Antibody variants against citrate lyase acyl carrier protein

The target is bacterial citrate lyase acyl carrier protein: MEIVKDAVAGTLESSDALVRIGPSPEPGLHLTLESVVQAQFGEAIEHLARVTLAQLGITQAQIAIDDKGALECVLRARVQAAALRAAGKEPSEWSLPG

The starting antibody Fv, with its heavy (HC) and light (LC) chains each numbered sequentially: VH: QVQLQESGPGLVKPSETLSLTCTVSGFSVFFARWHWVRQAPGKGLEWLGVIGVAAPPDYNTPFTSRLTISVDTSKNQFSLKLSSVTAADTAVYYCARSDNHALDHWGQGTLVTVSS VL: EIVLTQSPDFQSVTPKEKVTITCRASQSVGKNLHWYQQKPDQSPKLLIKHASTLESGIPSRFSGSGSGTDFTLTINSLEAEDAATYYCQQYNGSSLTFGQGTKLEIK

The two are predicted to dock like this:
């Protein structure tokens, strides 16, 4: 699945995450993370985002995540929604694991 | 290469609005958070605020009533407006990018003098 | 607000010596403490991120350590070009503060 445009999902509200995804000129997943729990969970948050994108078959993108303490299920849902929007998919076309 | 450059008037009259723009090249403003920092002559660094696309800005508390930060994705720029300025607002103004909470790229800075 | 207090405010130093600058946070910042160098008439430059990670292109004589509230920037074998003002910084995702700065001058 290819990323073809810039898209967002989520908010900067407490217990949410704002996920921005768009095309990258370079191969690979280029991810930046700013989290209120960065010191404790930054690696886990990045890992969850990368696994979620890999499960969607995305291998090349620019990703930025601003996390205000989102639960794993919320973070995964925001990454999935942003990625599908950025791939040009309608909500009716979404086939999401979990 | 990521580059940031501040632009705007170097002289502003008291009670008027200071307006600056940061032009970003080599990186899309969509994928990071963007800060304004200032430094009064002979003084330390003072954070003003931050913005990211699709979210409201965060302002340093003393500036919440006077400061507006905005982003323009079509021009790959972000901007600062500081209203009701006084001589105390005379400073070098820097724009900067954050990555993982660190400010890894800075503009060259622009001096703004508030004087009659 | 998290207050960062640096020590010393000013230090006159001799080339080749080891220099240590400290930063103390009023409450824990974990590893989210970063160090900057600012030479006269220049913008700040990131040296150390996340307490101890050296930024790309920064000489290996610079190192950082600490976590929680107490942090140290160390310059092993000081060079003349290291005369500058050094700042520590934290950012918790909504509020960013700098230390007051430490000025190093060469004797």
């Amino acid at each position: 699945m290819e990323i073809v445009k810039d898209a967002v999902a989520g908010t900067l509200e407490s217990s949410d995450a704002l996920v921005r995804i768009g095309p990258s000129p370079e191969p690979g997943l280029h991810l930046t993370l700013e989290s209120v729990v960065q010191a404790q969970f930054g690696e886990a948050i990045e890992h969850l985002a990368r696994v979620t994108l890999a499960q969607l078959g995305i291998t090349q993108a620019q990703i930025a995540i601003d996390d205000k303490g989102a639960l794993e299920c919320v973070l995964r849902a925001r990454v999935q929604a942003a990625a599908l929007r950025a791939a040009g998919k309608e909500p009716s076309e979404w086939s999401l694991p979990g | 290469q990521v580059q940031l450059q501040e632009s705007g008037p170097g002289l502003v009259k008291p009670s008027e609005t200071l307006s600056l723009t940061c032009t970003v090249s080599g990186f899309s403003v969509f994928f990071a958070r963007w800060h304004w920092v200032r430094q009064a002559p002979g003084k330390g660094l003072e954070w003003l605020g931050v913005i990211g696309v699709a979210a409201p800005p965060d302002y340093n508390t003393p500036f919440t009533s006077r400061l507006t930060i905005s982003v323009d994705t079509s021009k790959n720029q972000f901007s600062l407006k500081l209203s009701s300025v006084t001589a105390a607002d005379t400073a070098v103004y820097y724009c900067a990018r954050s990555d993982n909470h660190a400010l890894d790229h800075w503009g060259q800075g622009t001096l703004v003098t508030v004087s009659s | 607000e998290i207050v960062l207090t640096q020590s010393p405010d000013f230090q006159s130093v001799t080339p080749k010596e080891k220099v240590t600058i400290t930063c103390r946070a009023s409450q824990s910042v974990g590893k989210n403490l970063h160090w900057y160098q600012q030479k006269p008439d220049q913008s700040p430059k990131l040296l150390i991120k996340h307490a101890s990670t050296l930024e790309s292109g920064i000489p290996s004589r610079f190192s950082g350590s600490g976590s929680g509230t107490d942090f140290t920037l160390t310059i092993n074998s000081l060079e003349a070009e290291d005369a500058a003002t050094y700042y520590c910084q934290q950012y918790n995702g909504s509020s960013l503060t700098f230390g007051q700065g430490t000025k190093l001058e060469i004797k």

All structures and binding effects here are computed, and only experiments could confirm them.

Q: Would LC N92V disrupt binding to the target?

A: Yes, predicted binding weakens. LC N92, in CDR-L3, only grazes target V36, and valine finds no lasting contact, so its hydrophobic surface appears to go unused. The starting sequence remains the working design.

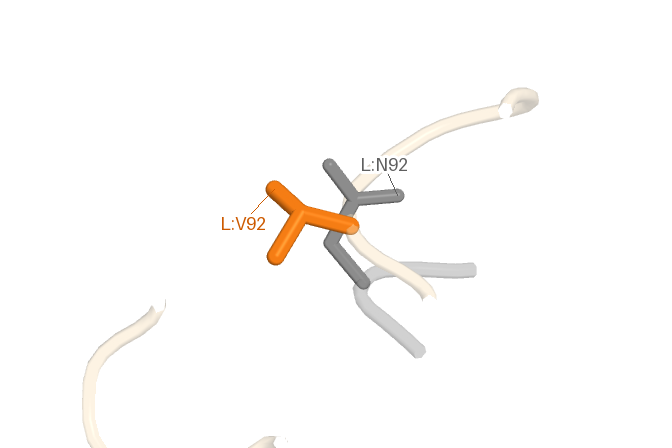
LC N92V, with the old side chain gray and the new one orange; target residues, otherwise blue, are too distant to appear. Dashes in these pictures mark polar contacts in a single prediction; the text counts only contacts that most of the models share.

Q: Does LC N92L reduce the binder's affinity for the target?

A: Yes, modelled affinity seems to decrease. Leucine just brushes target V36, as asparagine does. New contacts form between the HC and target T32 and L33, which leaves the decline unexplained. LC N92 stays.

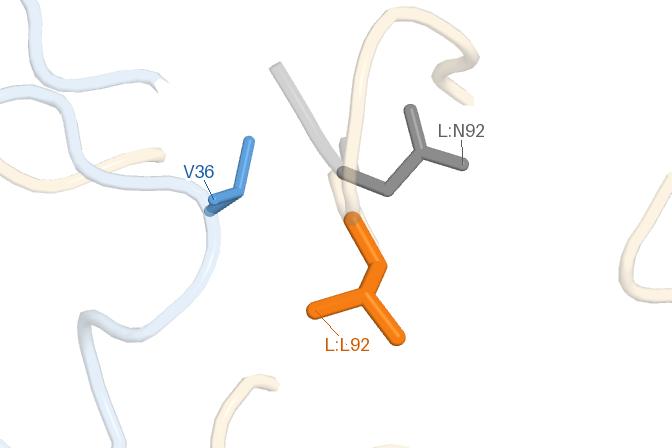
LC N92L beside target V36.

Q: Quick sanity check on HC N100K with HC H101N: gain, loss, or wash?

A: A predicted gain. In CDR-H3, HC N100 only skims the target, whereas HC K100 lies against target Q38 and makes a backbone-to-backbone hydrogen bond with target L33. HC N101 gives up histidine's packing against target E34 but keeps its contact with Q38 and its hydrogen bond to the S35 backbone.

HC F31 and HC D99 also gain hydrogen bonds to target T32 and L33, respectively, so the loops may fit this strand better. Neither mutation can be credited alone, and both enter the working design.

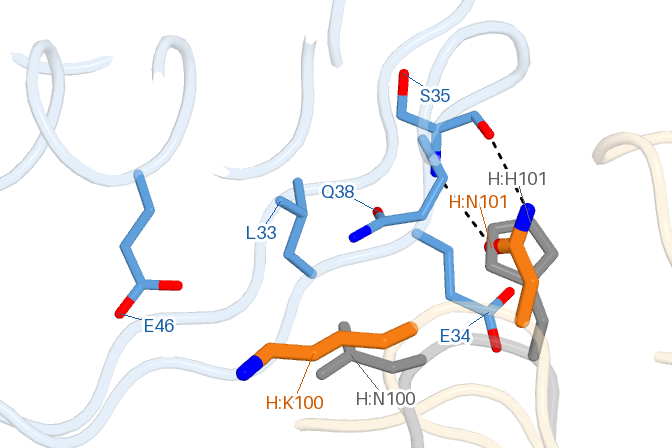
HC N100K and HC H101N with target L33, E34, S35, Q38 and E46.

Q: Would HC F31V with HC D99A disrupt binding?

A: Yes, computed binding is badly disrupted. The ring of HC F31, in CDR-H1, covers target I21, G22, Q62 and A64, and of these valine holds only Q62. In CDR-H3, alanine loses HC D99's packing against target T32 and its hydrogen bond to the L33 backbone. Either loss could be responsible, and the pair is dropped.

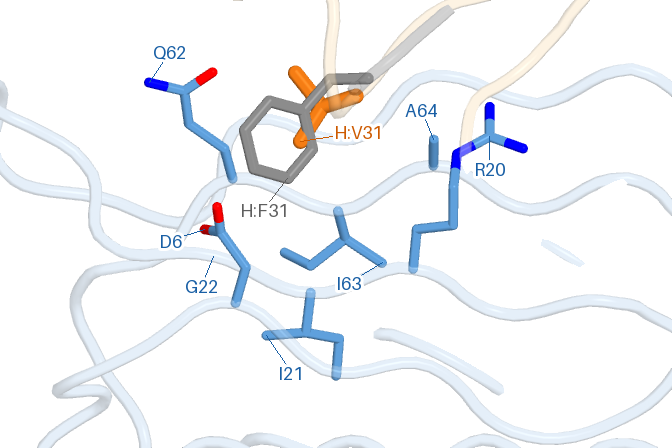
HC F31V with nearby target residues, including I21, G22, Q62 and A64.

Q: Does HC F31Y with HC R33S reduce affinity?

A: Yes, predicted affinity falls sharply. Tyrosine adds a hydrogen bond to target D6 but loses contact with I21 and A64. HC R33, also in CDR-H1, rests against target E34 and D66 and forms a salt bridge with E34, while serine hardly reaches either. Removing a long, positive side chain from this acidic patch is plausibly costly, though the two effects cannot be separated. Neither mutation is kept.

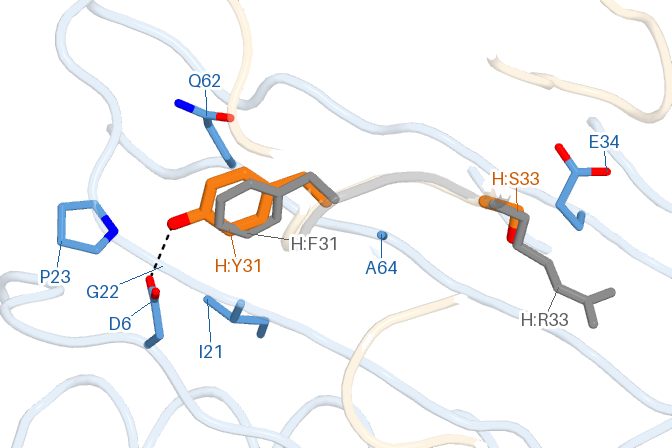
HC F31Y and HC R33S with target residues including D6, I21, E34 and A64.

Q: HC F31Y with LC N32Q: gain, loss, or wash?

A: A computed loss. Tyrosine again hydrogen bonds to target D6 and lets go of A64. In CDR-L1, glutamine retains LC N32's contact with target A39 and adds Q38 on the same helix. The tyrosine hydroxyl may shift the ring from its preferred seat, but glutamine could also be at fault. The working design is unchanged.

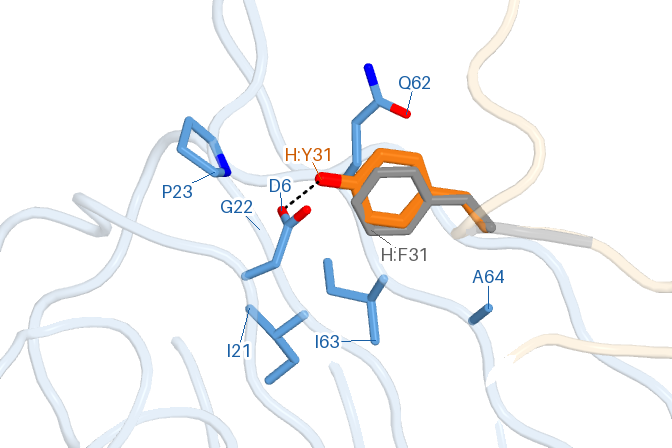
HC F31Y among target residues including D6, I21, G22, Q62 and A64.

Q: Would HC A32Y disrupt binding to the target?

A: Yes, binding is expected to weaken. HC A32 makes only glancing contact with target R20, T32 and A64, while tyrosine presses against T32. The contacts show no clear penalty, though a large ring may be awkward to fit within CDR-H1. Alanine stays.

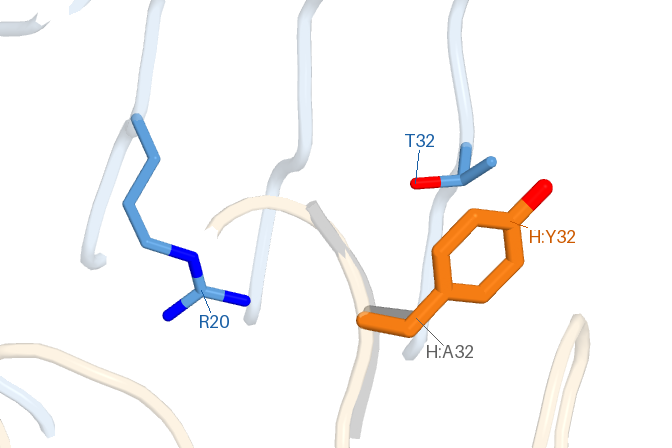
HC A32Y near target R20 and T32.

Q: Does HC F27L reduce the binder's affinity?

A: Yes, computed affinity seems to decrease. HC F27 lightly touches target T32 and Q62, and leucine retains only the faint contact with Q62. So small a change explains little, but the ring might help support the shape of CDR-H1. Phenylalanine is retained.

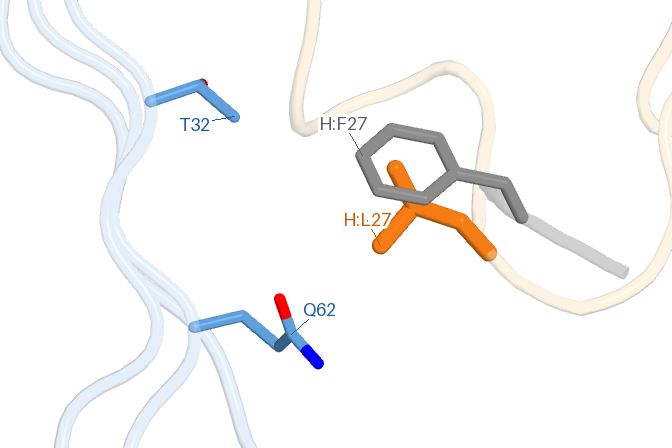
HC F27L near target T32 and Q62.

Q: Quick check on LC G93I: gain, loss, or wash?

A: A modelled gain. LC G93, in CDR-L3, offers only a backbone hydrogen bond to target K68. Isoleucine nestles against target L12, E34, S35, V36 and K68, while neighbouring LC S94 now hydrogen bonds to K68. The branched hydrophobic side chain probably fills space that glycine leaves empty. LC G93I joins the working design.

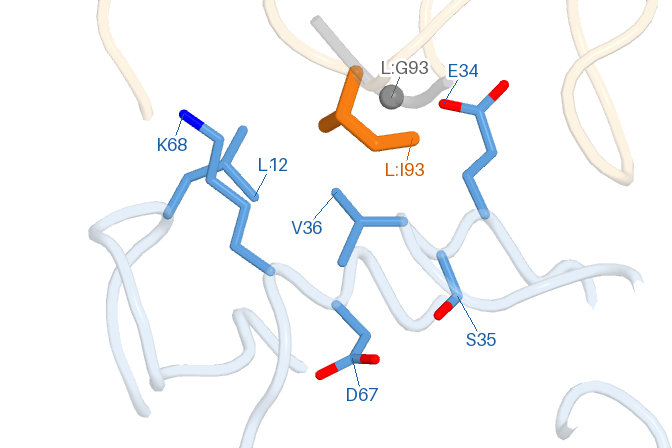
LC G93I with target L12, E34, S35, V36, D67 and K68.

Q: Would HC N101Y disrupt binding?

A: Yes, predicted binding is far weaker. Tyrosine preserves asparagine's hydrogen bond to the target S35 backbone and its contact with Q38, and adds packing against E34 and S35. Elsewhere, however, HC F27 parts from target T32, LC H50 parts from target Q38, and LC Y91 loses its hydrogen bond to target E34. The bulky ring may push the surrounding interface out of place. HC N101 stays.

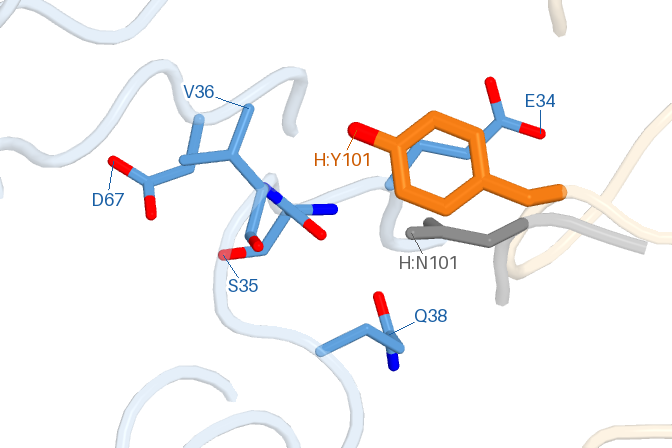
HC N101Y with target E34, S35, V36, Q38 and D67.

Q: Does HC F30K reduce affinity for the target?

A: Yes, modelled affinity seems to drop. HC F30, in CDR-H1, lies across target D6, V8 and R20. Lysine keeps the backbone hydrogen bond to target R20 and forms a salt bridge with D6, but gives up the packing against V8 and R20. The charge pair apparently cannot replace the ring's broad contact, and the mutation is set aside.

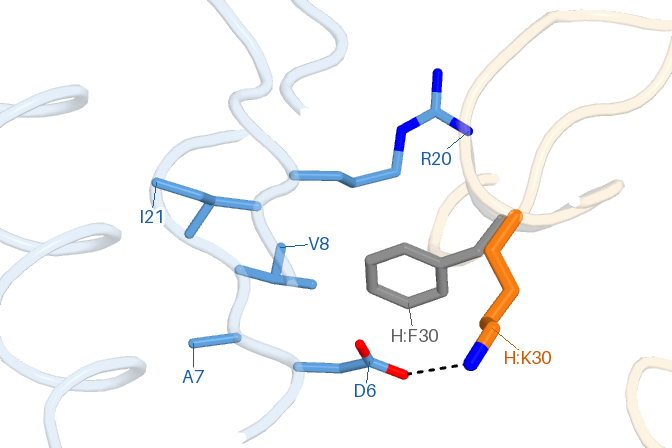
HC F30K with target D6, A7, V8, R20 and I21.

Q: HC R33A with HC S98G: gain, loss, or wash?

A: A large predicted loss. Alanine still touches target E34 but lacks arginine's charge and its reach to target D66. Glycine removes the hydrogen bond from HC S98, in CDR-H3, to target E34. Both mutations take polar partners away from the acidic patch, which probably matters, although their shares are unknown. Neither is carried forward.

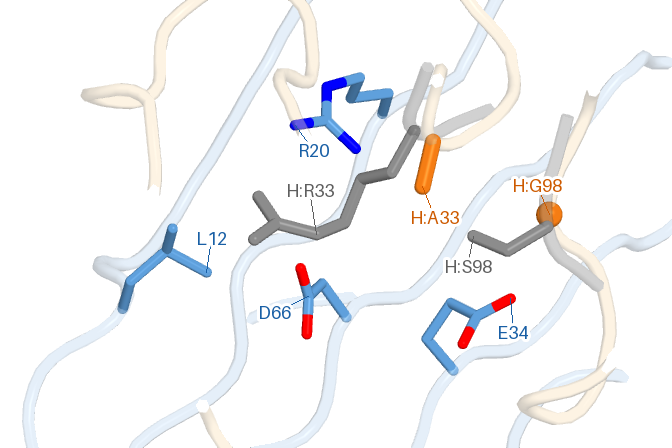
HC R33A and HC S98G with target L12, R20, E34 and D66.

Q: Would LC S94D disrupt binding to the target?

A: No, computed binding looks undisturbed. Serine's hydrogen bond to target K68 becomes a salt bridge with aspartate. The added attraction may be offset by the cost of drawing charged groups out of water. The working design keeps serine.

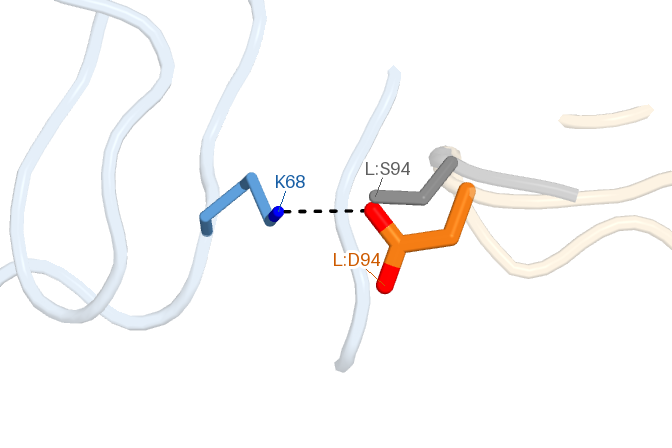
LC S94D beside target K68.

Q: Does LC N32S reduce the binder's affinity?

A: No, predicted affinity seems steady. In the working design, LC N32 only skirts target V36, Q38 and A39, and serine just brushes A39. There appears to be little to lose here. Asparagine remains.

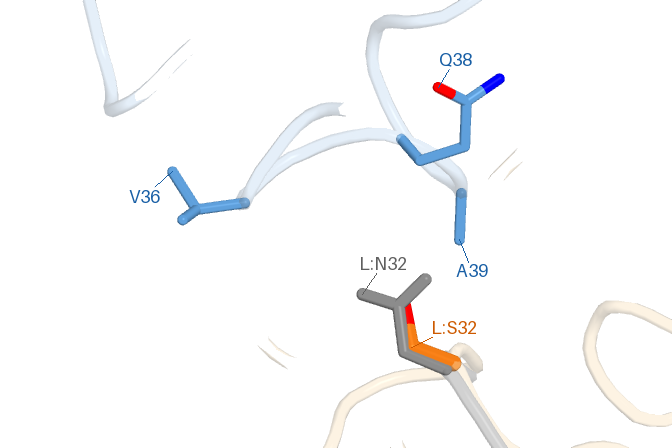
LC N32S near target V36, Q38 and A39.

Q: Quick sanity check on HC N101L: gain, loss, or wash?

A: A wash, by prediction. Leucine gives up asparagine's hydrogen bond to the target S35 backbone, but fits against E34, S35 and Q38, and its own backbone hydrogen bonds to E34. These contacts may compensate. The contrast with tyrosine suggests that bulk matters more here than this particular bond to target S35. HC N101 is retained.

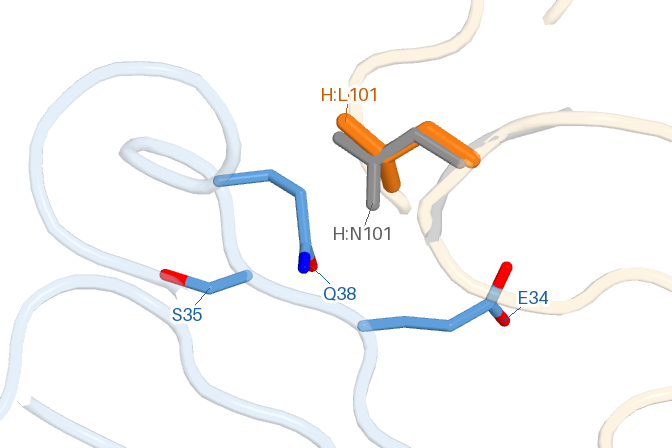
HC N101L with target E34, S35 and Q38.

Q: Would HC F30V with HC N101D disrupt binding?

A: Yes, modelled binding is severely weakened. Valine keeps the backbone hydrogen bond to target R20 but loses the ring's packing against D6, V8 and R20. Aspartate loses the hydrogen bond to target S35 and brings a negative charge close to target E34. Lost packing and repulsion may both contribute, and the pair is discarded.

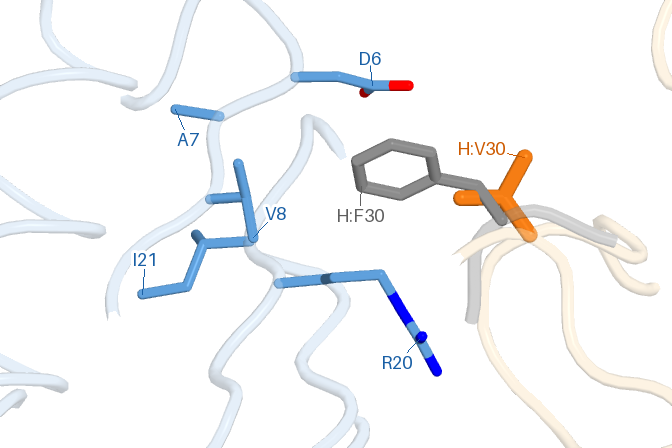
HC F30V with target D6, A7, V8, R20 and I21.

Q: Does LC Y91F reduce affinity for the target?

A: No, computed affinity seems about the same. LC Y91, in CDR-L3, both rests against target E34 and hydrogen bonds to it. Phenylalanine keeps only the packing, so the hydroxyl looks dispensable, perhaps because E34 has other polar partners such as HC S98. Tyrosine stays.

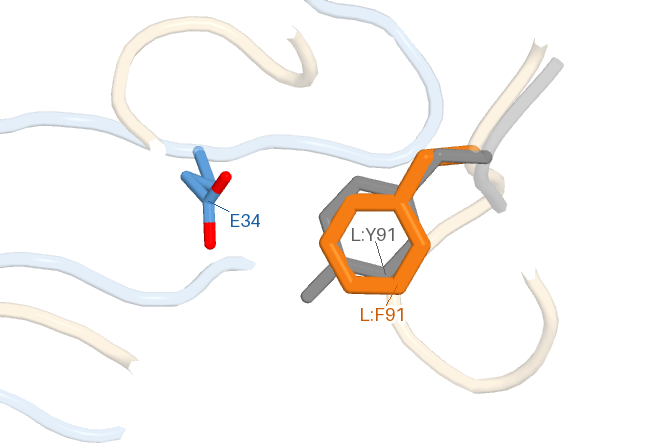
LC Y91F beside target E34.

The best design overall carries HC N100K, HC H101N and LC G93I. It is predicted to bind far better than the start, and its interface is modelled with confidence.

Its sequence is: VH: QVQLQESGPGLVKPSETLSLTCTVSGFSVFFARWHWVRQAPGKGLEWLGVIGVAAPPDYNTPFTSRLTISVDTSKNQFSLKLSSVTAADTAVYYCARSDKNALDHWGQGTLVTVSS VL: EIVLTQSPDFQSVTPKEKVTITCRASQSVGKNLHWYQQKPDQSPKLLIKHASTLESGIPSRFSGSGSGTDFTLTINSLEAEDAATYYCQQYNISSLTFGQGTKLEIK

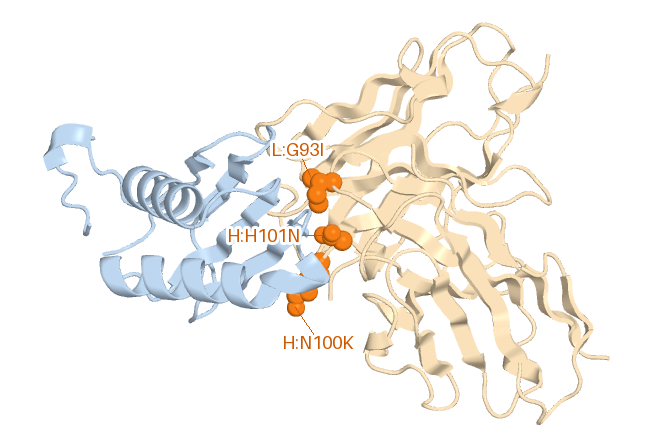
The final complex, with the target pale blue, the binder pale orange and the side chains that differ from the start as orange spheres.

Against this target, the predictions favor phenylalanines at HC 30 and HC 31, the first over target D6, V8 and R20 and the second over target I21, G22 and Q62 to A64. They also favor a hydrophobic side chain such as isoleucine at LC 93, beside target L12 and V36. Paired mutations suggest that the acidic patch at target E34 and D66 wants a long positive residue at HC 33 and a hydrogen bond donor at HC 98. Along target L33 to Q38, HC K100 with HC N101 is favored, and leucine serves about as well at HC 101.

The predictions argue against tyrosine at HC 101 or HC 32, valine or leucine at LC 92, and giving up the rings at HC 27 or HC 30. Valine or tyrosine at HC 31 and a negative charge at HC 101 also look risky, though each appears only alongside another mutation. There is more freedom at LC 32, LC 91 and LC 94, where serine, phenylalanine and aspartate, respectively, leave expected binding about the same.